# Substitutions at a nanobody interface with an Immunity protein 35 domain

A glutamate near the target's N-terminus is the most distinctive residue of this site, offering a negative charge right beside a patch of leucines. The target is an Immunity protein 35 domain-containing protein from Actinomycetes, and the binder is a 117-residue nanobody. Every structure and outcome here is computed, and none is measured.

Target sequence: MLTEDEARGLVLKELAQPAREMNLDHAISRVETVSFGWVFYWCARQDIGRPAGRRPTLGGNGPFLVDRENGRLIRTATSKPVAQQITDYERRLRHEAHARNAAAKHAVQQ

Starting nanobody: QVQLVESGGGLVQAGGSLRLSCAASGITDSLLIMAWYRQDPGKQRALVARIIRDFLKSYDDSVKGRFTISRDNAKNTVHLQMNSLKPEDTAVYYCNAKDGSTNADYWGQGTQVTVSS

Numbering runs sequentially along each chain, with no antibody scheme. At the start, R50 in the binder's CDR2 forms a salt bridge with that glutamate, E6, while binder I52, F55 and L56 lie along the target helix from E6 to K13. CDR1 and CDR3 meet the target around N70 and R72, and CDR3 also reaches target R100. Each mutant is made from the working design, meaning the best one so far, and is compared with it. All substitutions are in the binder.

## The N70 turn and the N-terminal helix

The first mutant combines L to N at position 32 with K to T at position 98, and predicted affinity rises sharply. Binder L32 rests against target R72, whereas N32 hydrogen bonds to the backbone of target N70 and sits against G71. Binder T98, like the lysine before it, touches target N70.

Elsewhere, binder R53 gains contact with target L10 and a hydrogen bond to the G71 backbone, binder N103 gains a hydrogen bond to target E96, and binder S58 loses its bond to target E6. A small amide plausibly suits the turn's exposed backbone better than leucine, whose side chain cannot hydrogen bond, but the credit belongs to the pair. Both substitutions enter the working design.

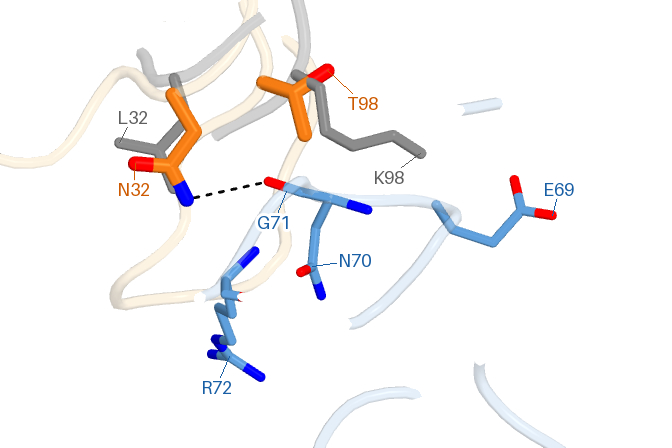
L to N at position 32 and K to T at position 98, with old side chains in gray, new ones in orange, and target E69, N70, G71 and R72 in blue. Each close-up shows one of several predicted models, with close polar atoms joined by dashes; only those that persist from model to model count as bonds in the text.

With L to M at position 56, computed binding goes up. In the working design the leucine touches target E6 and L10, and methionine reaches G9 as well. Glycine leaves a shallow spot on a helix, which a flexible, unbranched side chain may cover more easily. M56 is carried forward.

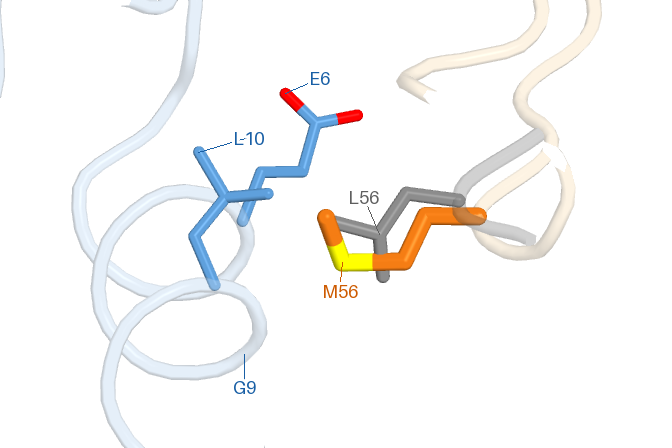
L to M at position 56, beside target E6, G9 and L10.

## CDR3 and the CDR2 tip

Pairing D to S at position 54 with S to L at position 101 makes predicted affinity fall steeply. Beforehand, binder D54 has a salt bridge with target K13, and the backbone of binder S101 hydrogen bonds to target R72. The mutant cannot be placed reliably on the target, so its contacts are unknown. Either the lost charge or the added bulk could be responsible.

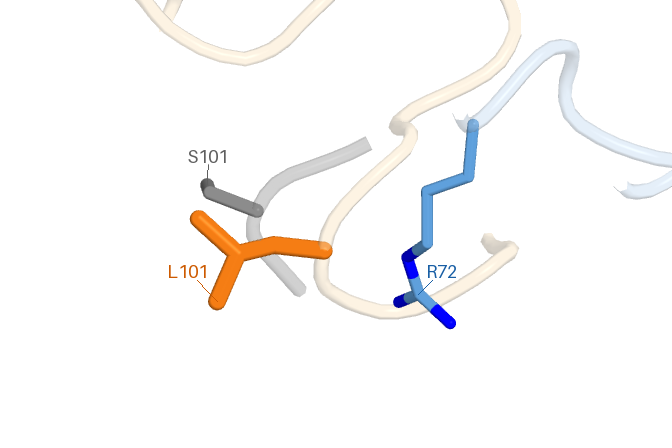
S to L at position 101, next to target R72.

S to P at position 101, made alone, sends computed binding far down. The serine's backbone bond to target R72 gives way to proline contacts with target L93 and E96, and the binder shifts. Binder T102 comes to rest on target R100, but binder G100 loses its backbone bond to target R72. At target N70, the contact from binder T98 and the hydrogen bond from binder N103 also disappear. Proline's ring restricts the backbone, so it probably disturbs the loop shape that supports these interactions.

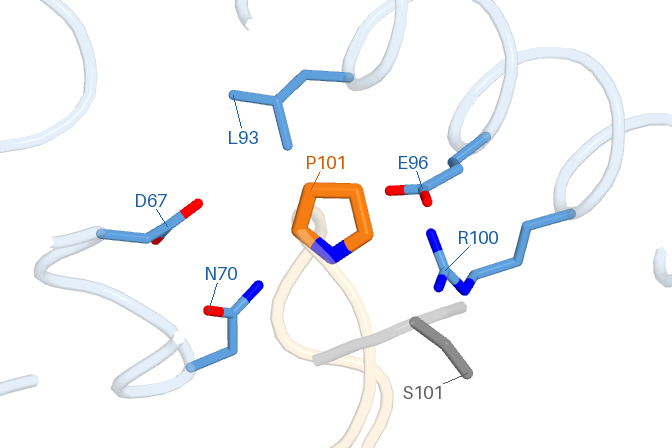
S to P at position 101 near target N70, L93, E96 and R100, with the old binder superimposed on the new pose.

The next mutant carries R to L at position 53, M to L at 56, T to K at 98 and N to G at 103. Predicted affinity falls a long way, and no dependable pose emerges. The substitutions at 56 and 98 restore starting residues. The others remove side chains that hydrogen bond to the target: binder R53 to the G71 backbone, and binder N103 to N70 and E96. Losing those polar groups is a plausible cause, though nothing is isolated here.

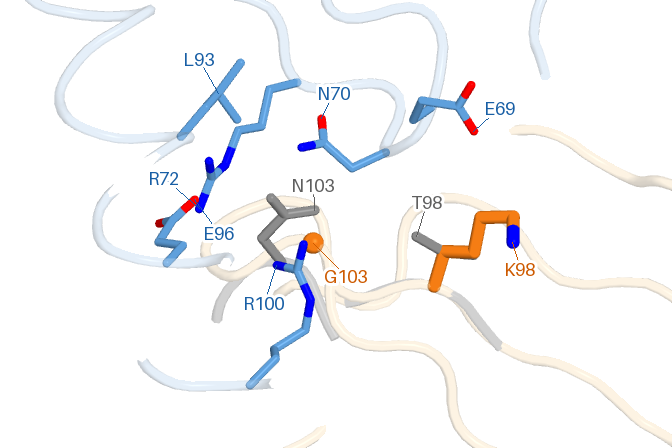
N to G at position 103 and T to K at position 98, overlaid on the earlier pose near target N70, R72, E96 and R100.

## The E6 patch and the loops around it

R to N at position 50 brings a large fall in predicted affinity. Binder R50 pairs with target E6 and hydrogen bonds to the backbone of target M1, while the asparagine mutant has no trustworthy placement. Asparagine is polar, but it is presumably too short for this job, and it has no charge to offer the glutamate.

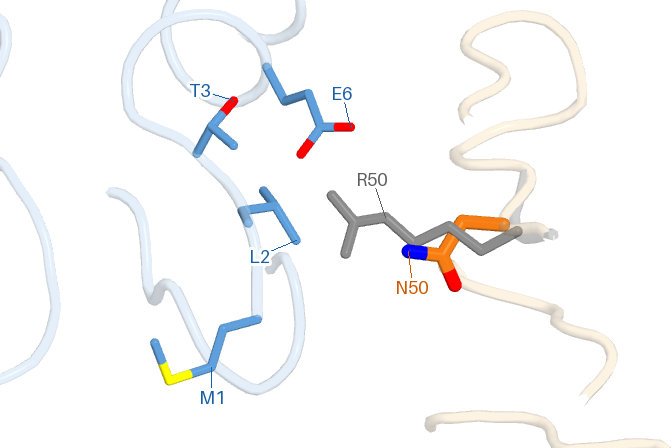
R to N at position 50, overlaid on the earlier pose beside target M1, L2, T3 and E6.

For R to L at position 50, computed binding goes down, though less severely. The binder adopts a different pose, with L50 against target L10 in place of the arginine's bonds to target M1 and E6. That hydrophobic contact may partly compensate, but the working design keeps R50.

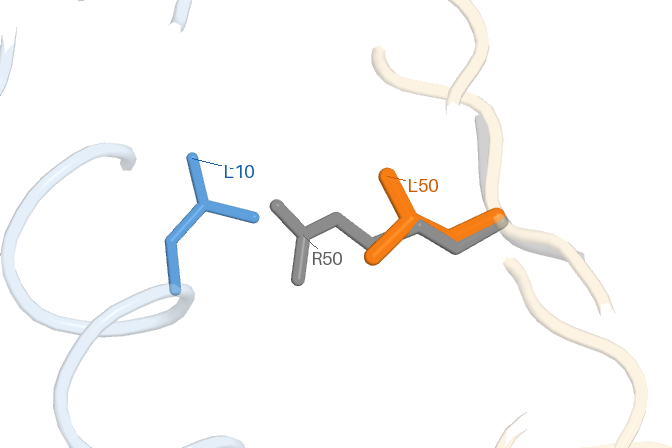
R to L at position 50 beside target L10, with the old binder superimposed on the new pose.

Combine R to I at position 50 with G to W at 100, S to D at 101 and T to W at 102, and predicted affinity falls heavily. In the working design, binder G100 and S101 bond to target R72 through their backbones, and binder T102 only grazes target R72 and E96. The mutant's pose is uncertain. Losing the arginine could be enough, given the single substitutions at 50, and the tryptophans may also crowd CDR3.

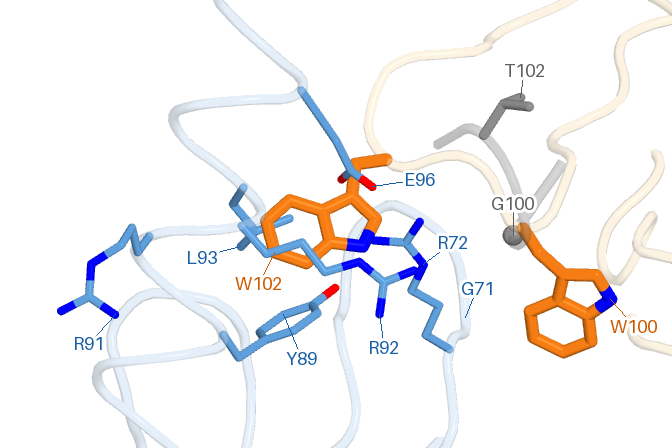
T to W at position 102 and G to W at position 100, overlaid on the earlier pose near target R72, Y89, R92, L93 and E96.

Another mutant has N to D at position 32, R to Y at 50, F to G at 55 and T to V at 98. Computed binding goes down sharply, leaving no credible complex to inspect. Besides giving up the charge that pairs with target E6, it removes the binder F55 ring that covers target L10 and K13. Aspartate also lacks the hydrogen bond donor that binder N32 can offer the target N70 backbone. Any of these could contribute.

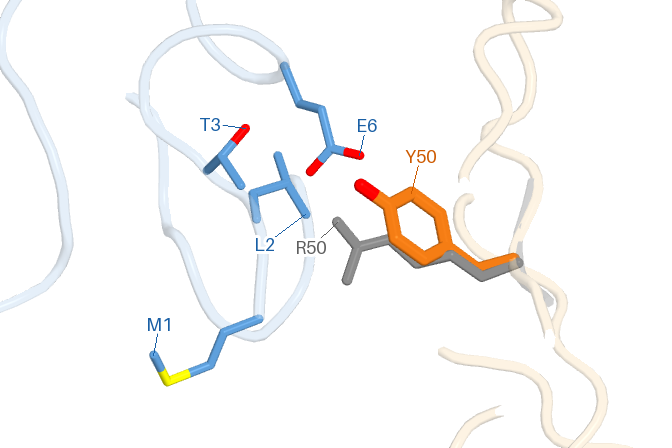
R to Y at position 50, set on the earlier pose with target M1, L2, T3 and E6.

When R to W at position 50 accompanies M to Y at position 56, predicted affinity falls far below that of the working design. Aromatic rings replace the binder's partner for target E6 and its flexible cover over target G9 and L10. With no reliable pose, lost charge and poor fit are only likely explanations, and the tyrosine cannot be judged separately.

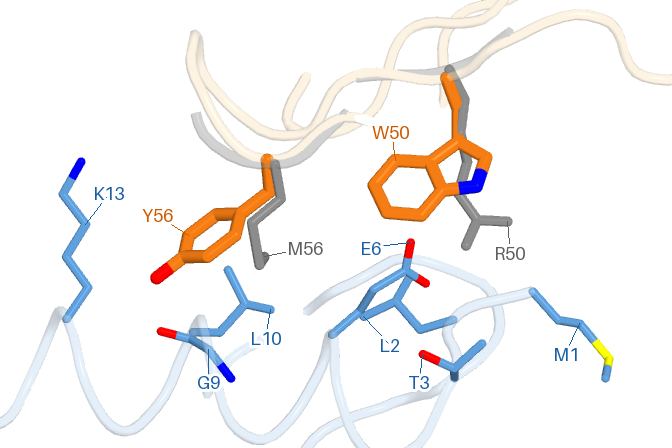
M to Y at position 56 and R to W at position 50, overlaid on the earlier pose near target M1, E6, G9, L10 and K13.

I to T at position 52 takes computed binding down by a wide margin. Binder I52 nestles among target L2, E6 and L10, and the threonine mutant finds no convincing placement. Both side chains are beta-branched, but threonine is smaller and carries a hydroxyl, which suggests that this patch needs hydrophobic bulk.

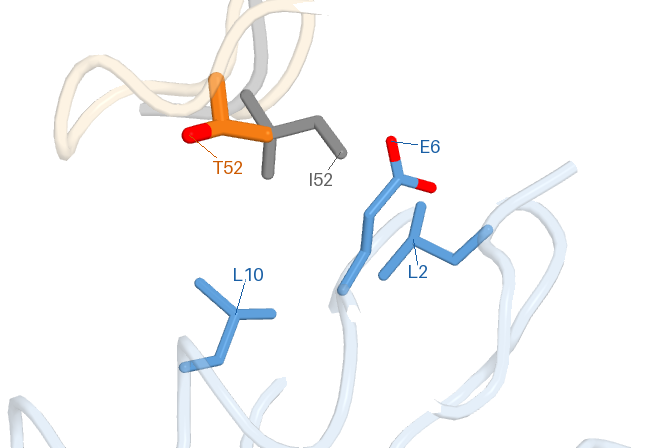
I to T at position 52, set on the earlier pose among target L2, E6 and L10.

## The N70, R72 and E96 surface and the interface rim

A CDR3 mutant brings together T to K at position 98, G to A at 100, S to E at 101 and N to W at 103. Predicted affinity falls greatly. The original residues hold target N70 and R72, with binder N103 also bonding to target E96 and, through its backbone, to target R100. The new contacts cannot be read with confidence. Larger side chains throughout the loop may be incompatible with this polar network.

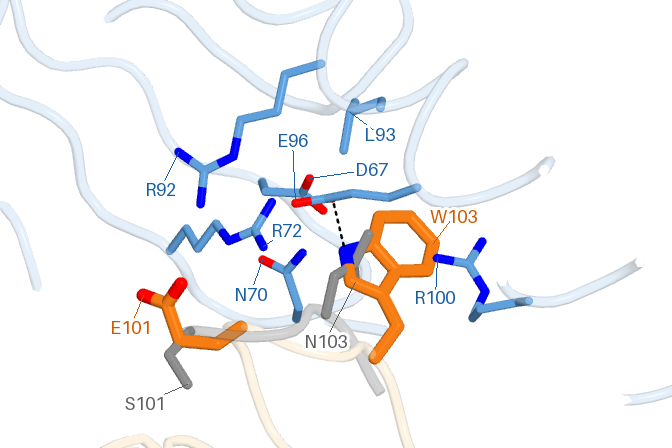
N to W at position 103 and S to E at position 101, with target N70, R72, R92, E96 and R100.

With R to V at position 53 and N to G at position 103, computed binding goes a long way down. Binder V53 touches target K13, where the arginine reaches L10 and the G71 backbone, and binder G103 merely brushes target N70 and R72. Binder N32 leaves target N70 and G71 for L10, and binder I33 also loses target N70. New contacts form between binder M56 and target D5, and between the backbones of binder G100 and target L73, but they apparently cannot make up for the looser hold on the turn.

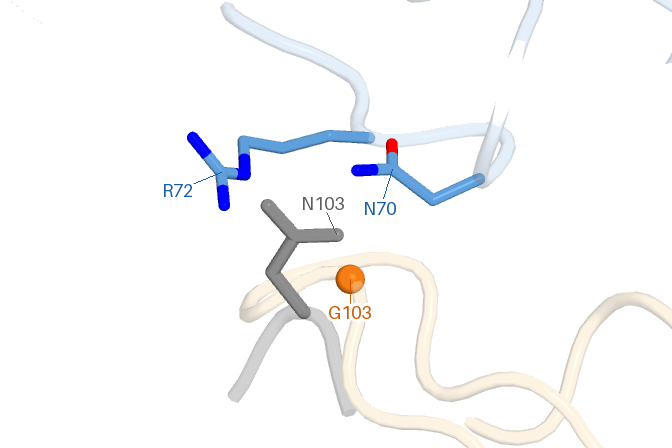
N to G at position 103 near target N70 and R72, with the old binder superimposed on the new pose.

Next come S to D at position 30, K to P at 57, T to D at 102 and D to N at 105, and predicted affinity rises. Binder positions 30, 57 and 105 make no persistent target contact before or after. Binder D102 only skims target R72, much as the threonine does, and binder S101 loses its backbone bond to that arginine. The contacts do not explain the gain, although longer-range electrostatics or a stiffer backbone at P57 might. All four substitutions join the working design.

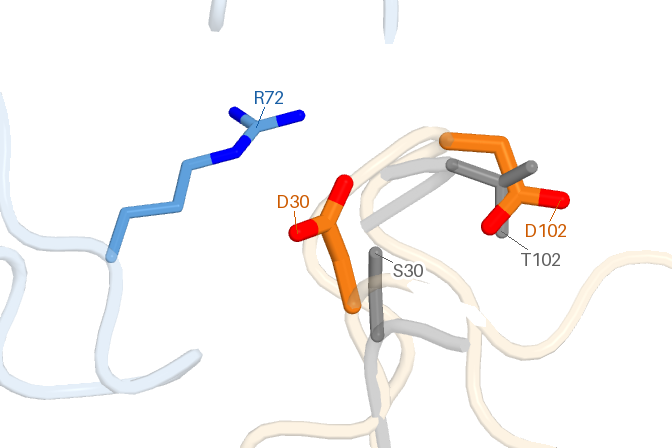
T to D at position 102 and S to D at position 30, shown with target R72.

On this new background, M to L at position 56 plus S to V at position 101 drives computed binding steeply down. Leucine gives up the contact with target G9. Binder V101 regains a backbone bond to target R72, which the serine now hardly reaches, yet binder N103 loses its contact with target R72 and its hydrogen bond to E96. The earlier comparison at position 56 suggests that leucine accounts for part of the cost, and valine may add to it by unsettling CDR3.

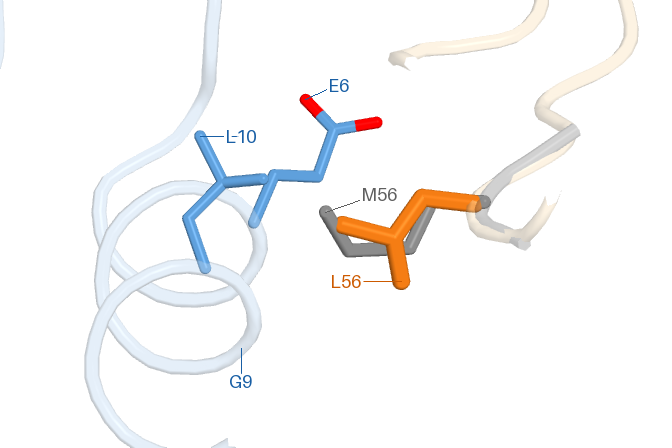
M to L at position 56, against target E6, G9 and L10.

N to L at position 32 and D to T at position 102 restore two starting residues, and predicted affinity falls sharply. No pose is well supported. Leucine cannot reproduce a side-chain hydrogen bond to the target N70 backbone, whereas binder D102 has only a glancing contact with target R72 to lose. That makes position 32 the likelier cause, without proving it.

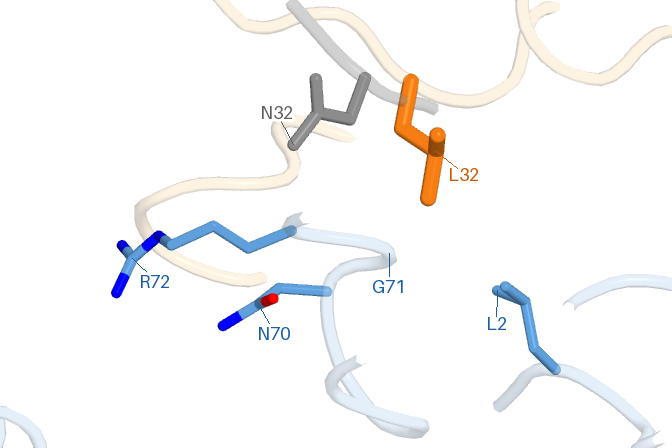
N to L at position 32, near target L2, N70, G71 and R72.

After N to K at position 103 alone, computed binding goes far down. The asparagine hydrogen bonds to target N70 and E96 and lies against R72. Lysine instead forms a salt bridge with target D67 and touches E69, L93 and R100, while the backbones of binder G100 and D102 gain bonds to target N70 and R100, respectively. A new salt bridge is thus no guarantee of improvement, and the short amide seems to fit between target N70 and E96 in a way that lysine cannot.

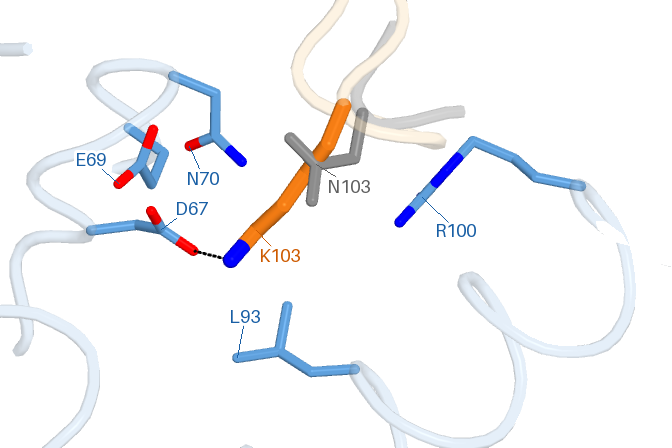
N to K at position 103 among target D67, E69, N70, L93 and R100, with the old binder superimposed on the new pose.

Take N to Q at position 32, I to M at 52, T to N at 98 and N to E at 103 together, and predicted affinity falls drastically. The mutant has no settled placement. Several of these substitutions look conservative, but they alter reach or shape at the target's N70 turn and leucine patch. Glutamate at binder position 103 could also repel target E96, though the individual effects cannot be separated.

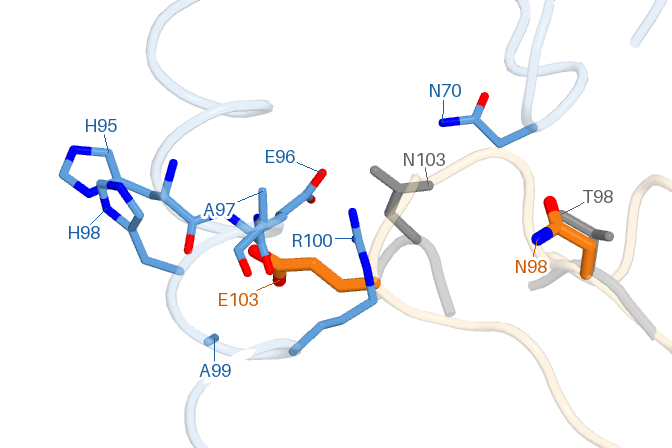
N to E at position 103 and T to N at position 98, overlaid on the earlier pose near target N70, E96 and R100.

D to R at position 54 with S to D at position 101 pushes computed binding down a great deal. In the working design, binder D54 only lightly touches target K13, and binder S101 just brushes target R72 and R92. Arginine might be repelled by that lysine, but such faint contacts and an unreliable mutant pose leave the result largely unexplained.

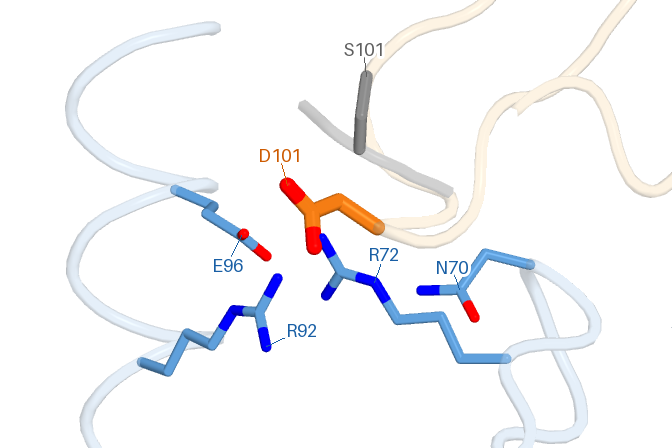
S to D at position 101, set on the earlier pose near target N70, R72, R92 and E96.

## The interface as a whole

The best design overall carries S to D at position 30, L to N at 32, L to M at 56, K to P at 57, K to T at 98, T to D at 102 and D to N at 105. Its predicted affinity is far above that of the starting nanobody, and its interface is modelled with confidence.

Final nanobody: QVQLVESGGGLVQAGGSLRLSCAASGITDDLNIMAWYRQDPGKQRALVARIIRDFMPSYDDSVKGRFTISRDNAKNTVHLQMNSLKPEDTAVYYCNATDGSDNANYWGQGTQVTVSS

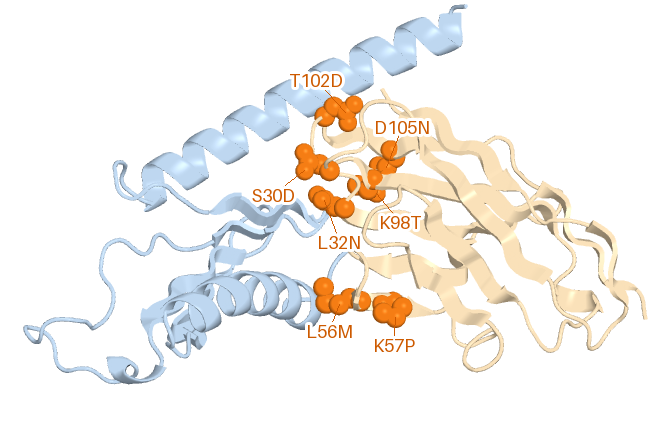
The whole final complex, with the target in pale blue, the binder in pale orange and side chains that differ from the start as orange spheres.

At the target's N-terminal helix, the predictions favor a long, positive side chain next to a hydrophobic cluster. Binder R50 pairs with target E6 and the M1 backbone, binder I52 fills the patch at target L2 and L10, and binder M56 covers target G9. Single substitutions support each of these choices. Binder F55 extends the cluster to target K13, although it is never varied alone.

Around the target's N70 turn, the predictions favor well-placed hydrogen bonding groups. The clearest case is binder N103, whose amide links target N70 and E96. Evidence from combined substitutions also supports binder N32 and R53 against the turn's backbone, a compact T98 beside it, and G100 with its backbone bonded to target R72.

The things to avoid, by the same predictions, are a neutral residue at binder position 50, a small polar one at 52, proline at 101 and lysine at 103. Combinations that load CDR3 with bulky side chains also fare poorly. Positions with little or no target contact, such as 30, 57, 102 and 105, appear to offer more room for change, provided the helix packing and the polar network around target N70 stay intact.